# Side-chain preferences of a minibinder against RelE

A methionine on a short helical stretch, with two glutamates just before it in the chain, marked the binding site on the RelE protein from unclassified Candidatus Peregrinibacteria. Beside it lay a hydrophobic patch of strand and loop residues, bordered by lysines and an arginine. Every structure and every effect on binding described here was predicted by computation, and none was measured.

Target sequence, possibly a single domain: MYKIIILKHAQKEASTLPQKDQKRISVAITSLATDPFRGKQMHGDYKGVWTIRVWPYRIMYRIEKEMVTVIVLRVGHRKDVYR

Starting minibinder, 94 residues: GKSPEREEYEAILDAIVEEVAKRYPPEVVKVVREASKIAKKDPKKFKKEAPKLKEKLIKVLLKKGLIKSPKDVVIVVKVGPDGSGYMMIRLPKQ

Folding the sequences together gives this model.
């Protein structure tokens, strides 16, 4: 299973959401420990970044394979997490 | 100012230091903090010195008995396109 590190900014972004949505985000993040490759790889300016959708939100993360670690970078609406 | 990529890498560095500080002895934490400071202040220097920082970390881990050989630890160094970077450490077992 992958270890999950959630950056402080991502923790704060998640904390601003309604509690029901925070629970949905938490479940989705936990699922990345089992299979972080289930998301989509981003390209261009976000090369090396992955995303999963928890409608209407997105979770952006990096996969450090050798560390068996997922680093959650951002959580929030598409507009807020993409530039 | 800093690019979004650099801000992301610095946030990763802060998270790594926090993680290491919770789990490792002060001597290990000191090397990781040193690496973080170099990466934040002088990314070119970090890239140049990363192999030396890895060796220093491995020596401390051996000295403290946390590993028995260098292969017992995974150390990953990332260097981004703007020269920013970070160093992650993981012991493979509990």
């Amino acid at each position: 299973m992958y270890k999950i590190i959630i950056l402080k900014h991502a923790q704060k972004e998640a904390s601003t959401l309604p509690q029901k949505d925070q629970k949905r985000i938490s479940v989705a993040i936990t699922s990345l420990a089992t299979d972080p490759f289930r998301g989509k790889q981003m390209h261009g300016d976000y090369k090396g970044v992955w995303t999963i959708r928890v409608w209407p939100y997105r979770i952006m993360y990096r996969i450090e394979k050798e560390m068996v670690t997922v680093i959650v970078l951002r959580v929030g609406h598409r507009k807020d997490v993409y530039r | 100012g800093k690019s979004p990529e650099r801000e992301e890498y610095e946030a990763i560095l802060d998270a790594i230091v926090e993680e290491v500080a919770k789990r490792y002895p002060p001597e290990v934490v000191k090397v990781v903090r040193e690496a973080s400071k170099i990466a934040k202040k002088d990314p070119k220097k970090f890239k140049k010195e990363a192999p030396k920082l890895k060796e220093k970390l491995i020596k401390v881990l051996l000295k403290k008995g946390l590993i028995k050989s260098p292969k017992d630890v995974v150390i990953v160094v990332k260097v981004g396109p703007d020269g920013s970077g970070y160093m992650m450490i993981r012991l493979p077992k509990q």

The binder presented its first helix to the target's hydrophobic patch and basic residues, and two strands to the region around target M67. Each mutant was made from, and compared with, the best design up to that point, called the parent. All mutations were in the binder.

## 1. I12->M, E18->L and V76->R

On the first helix, I12 rested against target L7 and I71, and E18 formed a salt bridge with target K8. V76, on the first strand, lay against target E66 and M67. The triple mutant was a far poorer predicted binder. It could not be placed confidently on the target. Two nonpolar contacts had been altered and a charge pair removed, and any of these might have been responsible.

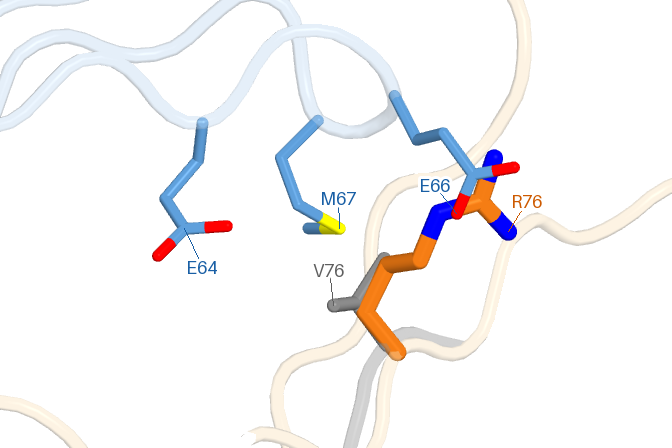
V76->R, overlaid on the parent's pose near target E64, E66 and M67, with the old side chain gray, the new one orange and target residues blue. In every panel, a dashed line is a polar contact in that particular model; the description keeps to bonds found in a majority of the models.

## 2. A11->L

A11, on the first helix, only grazed target L7. Leucine here was predicted to be damaging. No reliable complex emerged. Although leucines often pair well, the helix may have passed too close to the target to admit a longer side chain.

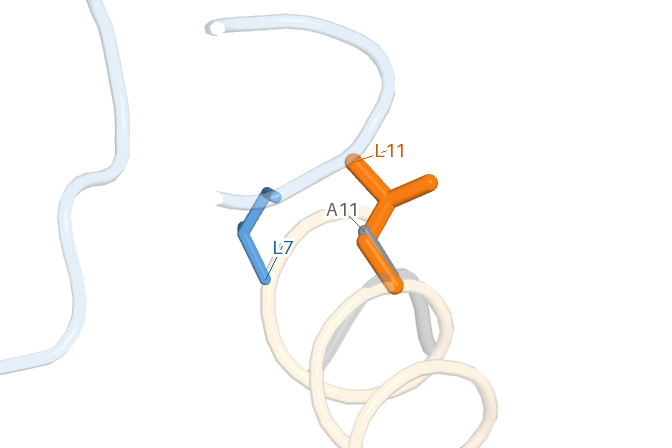
A11->L beside target L7.

## 3. E8->F, A11->V and K78->R

The helix residue E8 lay against target R62 and L73 and formed a salt bridge with the arginine. A11 skimmed target L7, while K78, on the first strand, paired with target E64. Together the mutations were predicted to be severely damaging. The binder's position became uncertain. Loss of the R62 salt bridge and crowding at position 11 were both plausible causes, but could not be separated from the effect of the arginine at 78.

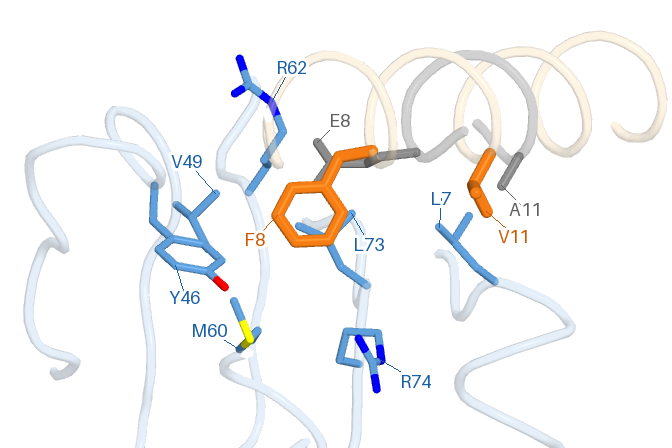
E8->F and A11->V, with target residues including L7, R62 and L73.

## 4. A11->I

Isoleucine replaced the alanine that lightly touched target L7. The result was a much poorer predicted binder. It too lacked a dependable binding mode. Isoleucine branches next to the backbone and suits helices less well than alanine, which may have compounded a shortage of space.

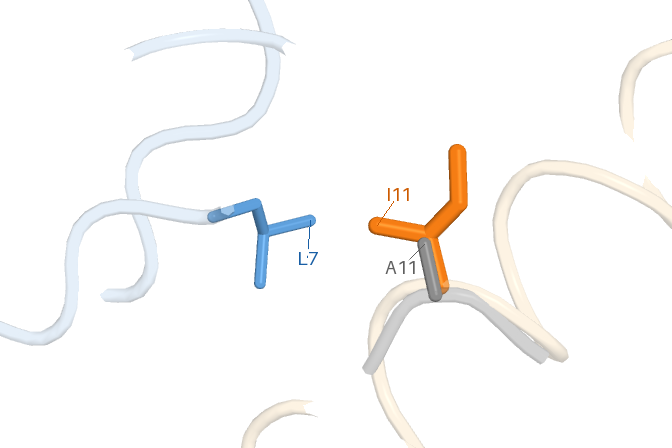
A11->I beside target L7.

## 5. A15->S, V74->F and K78->N

A15 on the first helix made marginal contact with target I5 and L7, as did V74 on the first strand with target E66 and M67. K78 supplied a salt bridge to target E64. This combination was predicted to be highly damaging. The modelled arrangement was too uncertain to interpret. Asparagine could not preserve the charge pair, but a hydroxyl near nonpolar residues or a bulky ring at 74 might also have contributed.

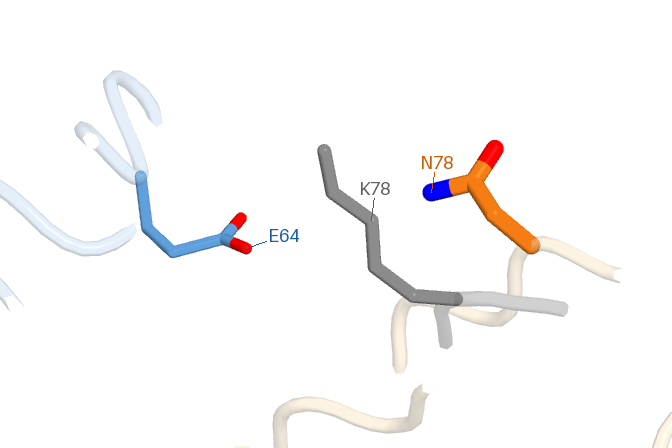
K78->N near target E64, with the mutant overlaid on the parent's pose.

## 6. M88->K

M88 extended from the second strand to lie against target E64, M67 and T69. With lysine in its place, the design was a poorer predicted binder. No trustworthy pose was obtained. Despite the nearby glutamate, the position probably needed a nonpolar side chain, since a charge enclosed between two proteins gives up favorable contact with water.

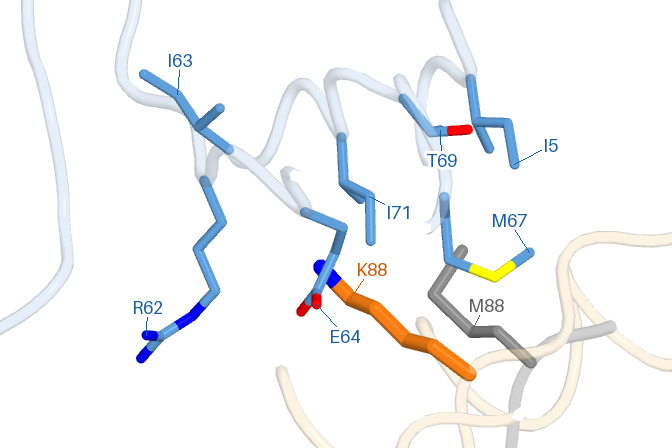
M88->K, overlaid on the parent's pose, with target residues including E64, M67, T69 and I71.

## 7. V77->I

V77, on the first strand, had no persistent contact with the target. Lengthening it to isoleucine was predicted to be advantageous, and this mutant became the parent. I77 made no steady contact either, so the interface offered no explanation. Strand side chains alternate in direction, and with 76 and 78 facing the target, the extra carbon may have improved the binder's own core.

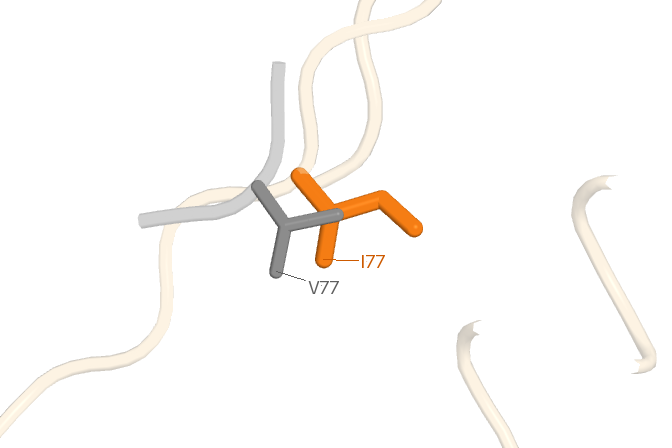
V77->I, with no target residue close enough to be drawn.

## 8. A11->F

In the new parent, an aromatic ring replaced the methyl group of A11, which had just reached target L7. The mutation was predicted to be strongly damaging. Again the binder found no convincing placement. With leucine, isoleucine and phenylalanine each unfavorable alone, limited room was the simplest inference.

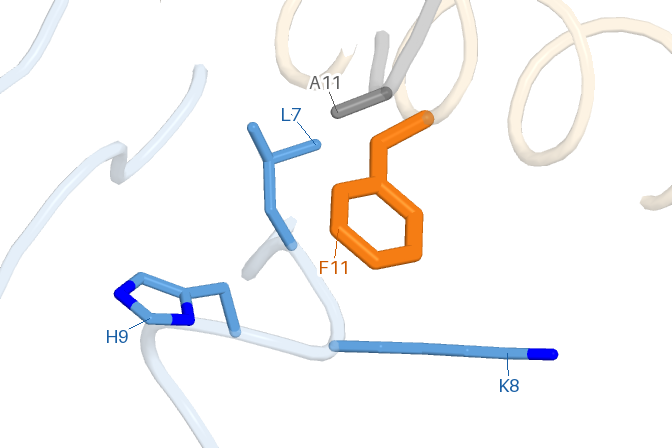
A11->F near target L7, K8 and H9.

## 9. L62->I

Binder L62 sat in the third helix and did not consistently touch the target. Exchanging it for its isomer gave a poorer predicted binder. I62 also stayed clear of the target, although binder M88 gained a contact with target I71. These contacts did not account for the decline, which might have reflected a less comfortable fit within the helix.

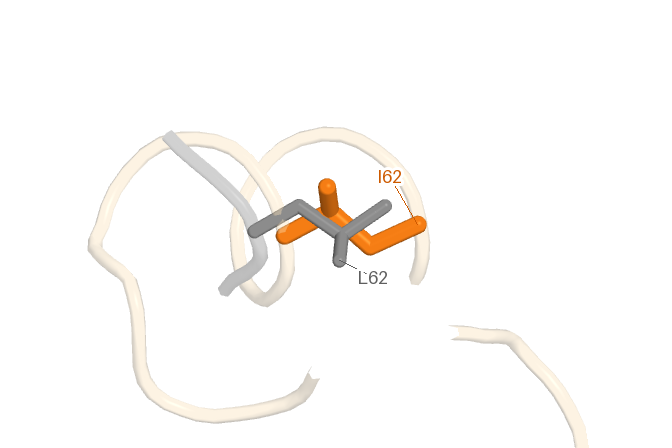
L62->I, with no target residue within drawing range.

## 10. D42->S

D42 lay in a binder loop, without lasting target contacts. Serine at this position was predicted to be damaging. It likewise formed no stable contact, leaving the result unexplained. Aspartate often steadies turns and helix ends, so an effect on the binder's fold was possible.

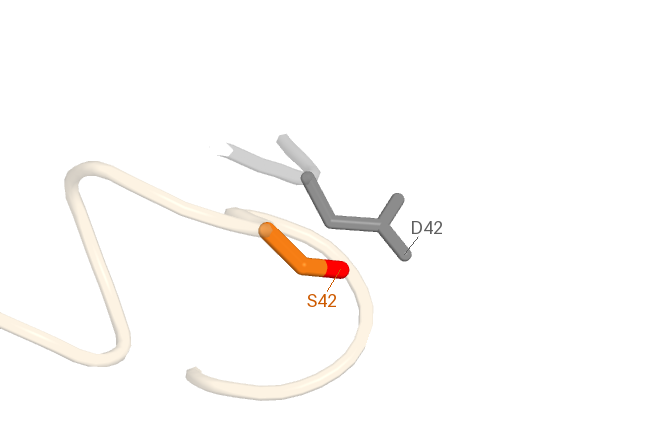
D42->S, with no target residue near enough to appear.

## 11. I12->G

Glycine removed the helix side chain that nestled against target L7 and I71. This mutant was a markedly poorer predicted binder. Its docking could not be established with confidence. The mutation probably left a gap over the hydrophobic patch, and glycine's flexibility may also have weakened the helix.

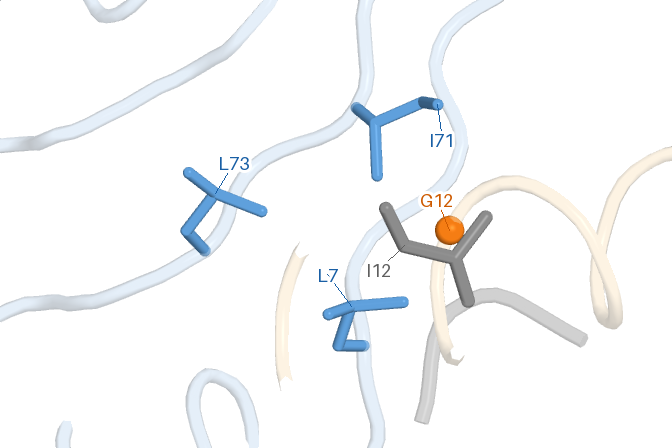
I12->G facing target L7, I71 and L73.

## 12. A11->P, Y86->T and I89->L

A11 brushed target L7. On the second strand, Y86 hydrogen-bonded to target E64 and I89 made faint contact with target M67. Changing all three was predicted to be very damaging. No well-defined complex remained. Proline could have distorted the helix, and threonine was probably too short to reach E64, but neither was tested alone.

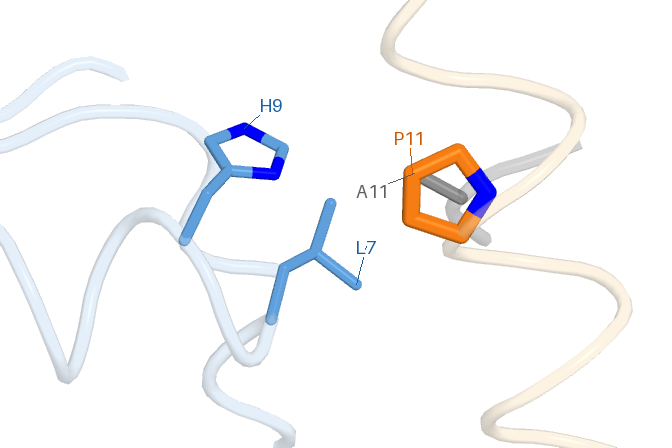
A11->P near target L7 and H9.

## 13. E8->F, V74->I and Y86->F

Binder E8 paired with target R62 and touched L73, binder V74 grazed target E66 and M67, and Y86 hydrogen-bonded to target E64. The mutant was a poorer predicted binder.

Here the contacts could still be read. F8 lay against target M60, L73 and R74, and binder P4 now met target Y46, but the R62 salt bridge was gone. F86, lacking a hydroxyl, only skimmed E64, and binder M88 lost its contact with that glutamate. Binder I74 grazed only E66. The added nonpolar contact apparently did not repay the lost polar interactions.

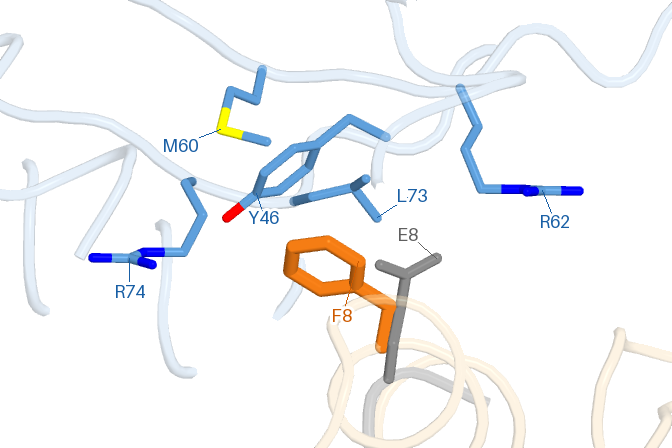
E8->F among target Y46, M60, R62, L73 and R74.

## 14. E8->F, I12->L and R90->Y

E8 engaged target R62 and L73, I12 covered target L7 and I71, and R90, on the second strand, leaned against target M67. These mutations produced a far poorer predicted binder. It had no reliable orientation on the target. Because F8 had been compatible with a defined pose in mutant 13, the changes at 12 or 90 probably added to the loss.

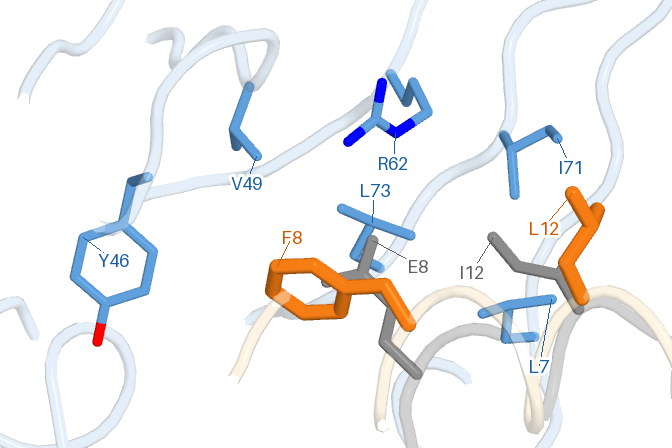
E8->F and I12->L, with target residues including L7, R62, I71 and L73.

## 15. Y9->A, K78->R and I89->F

Y9 on the first helix had no steady target contact, K78 formed a salt bridge with target E64, and I89 lightly touched target M67. The set was predicted to be strongly advantageous, and all three mutations were carried forward in a new parent.

R78 lay along E64 and formed salt bridges with both E64 and E66, whereas A9 made no stable contact and F89 only grazed M67. Binder V74 settled against target E66, and binder M88 exchanged its contacts with target E64 and T69 for one with I71. Arginine's broad charged group seemed well suited to spanning the glutamates. However, the gain could not be assigned to it alone, and the same mutation had been present in the unfavorable mutant 3.

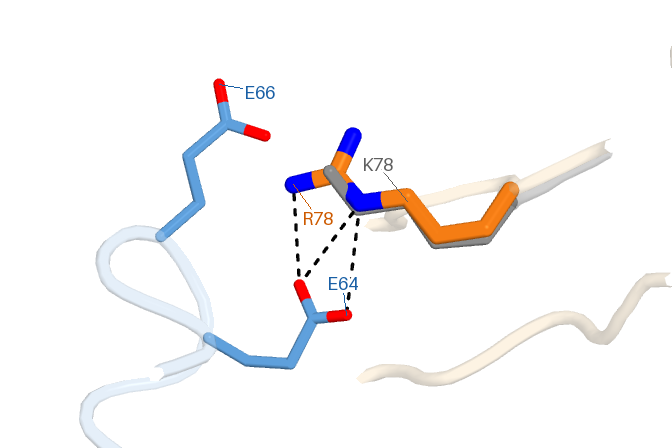
K78->R beside target E64 and E66.

## 16. E8->F, I12->L and R90->F

E8 still met target R62 and L73, and I12 still met target L7 and I71. In this parent, R90 hydrogen-bonded to the backbone of target E66 and lay against M67 and V68. The three replacements were predicted to be severely damaging. As with mutant 14, no credible pose was found. Phenylalanine could supply neither the salt bridge at 8 nor the hydrogen bond at 90, and leucine may have fitted the patch less well than isoleucine.

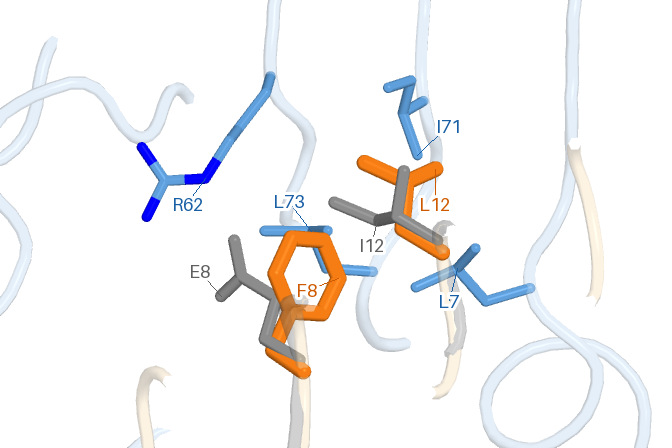
E8->F and I12->L, overlaid on the parent's pose near target L7, R62, I71 and L73.

## 17. E19->D, V76->A and R90->P

E19 on the first helix paired with target K3 and touched I5. V76 rested against target E66 and M67, while R90 bonded to the E66 backbone and contacted M67 and V68. Shortening all three yielded a poorer predicted binder.

D19 kept the salt bridge but lost I5, and A76 and P90 each retained only M67. Binder V74 lost its hold on E66, although M88 regained target E64 and T69. Reduced coverage and the missing hydrogen bond probably contributed to the decline.

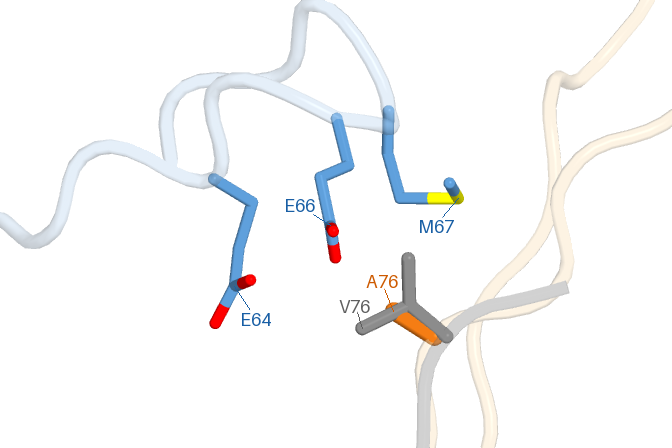
V76->A near target E64, E66 and M67.

## What the predictions favored

The best design was mutant 15, a far better predicted binder than the starting design, with a confidently modelled interface. It carried Y9->A, V77->I, K78->R and I89->F.

Final sequence: GKSPEREEAEAILDAIVEEVAKRYPPEVVKVVREASKIAKKDPKKFKKEAPKLKEKLIKVLLKKGLIKSPKDVVIVIRVGPDGSGYMMFRLPKQ

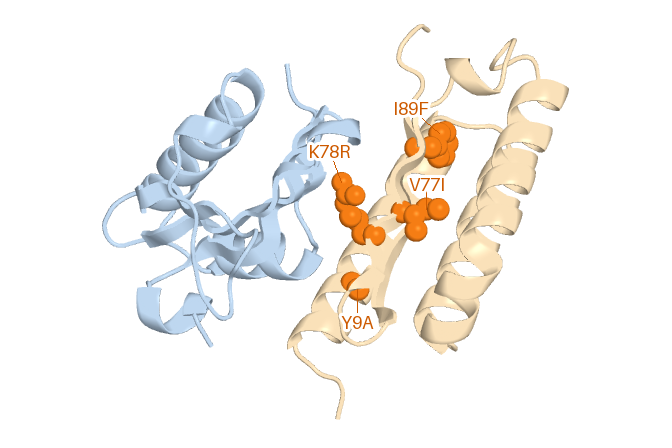
The final complex, with the target pale blue, the binder pale orange and side chains that differ from the start as orange spheres.

Along the binder's first helix, the predictions favored isoleucine at 12 over target L7 and I71, next to a small alanine at 11. Glutamates at 8, 18 and 19 were retained opposite target R62, K8 and K3, though none was mutated alone. Binder R23 remained near the like charge of target K3 and was never tested.

On the strands, the favored design placed nonpolar V74, V76 and M88 against the target surface formed by E66, M67 and I71. Long polar side chains complemented them: R78 for target E64 and E66, Y86 for E64, and R90 for the E66 backbone. Here too, much of the evidence came from combined mutations.

Single mutations argued most directly against bulk at binder position 11, glycine at 12 and lysine at 88. Combined mutations also cautioned against trading salt bridges or hydrogen bonds for aromatic contact. Away from the interface, the predictions favored isoleucine at 77, leucine at 62 and aspartate at 42, so even conservative changes there could not be assumed neutral.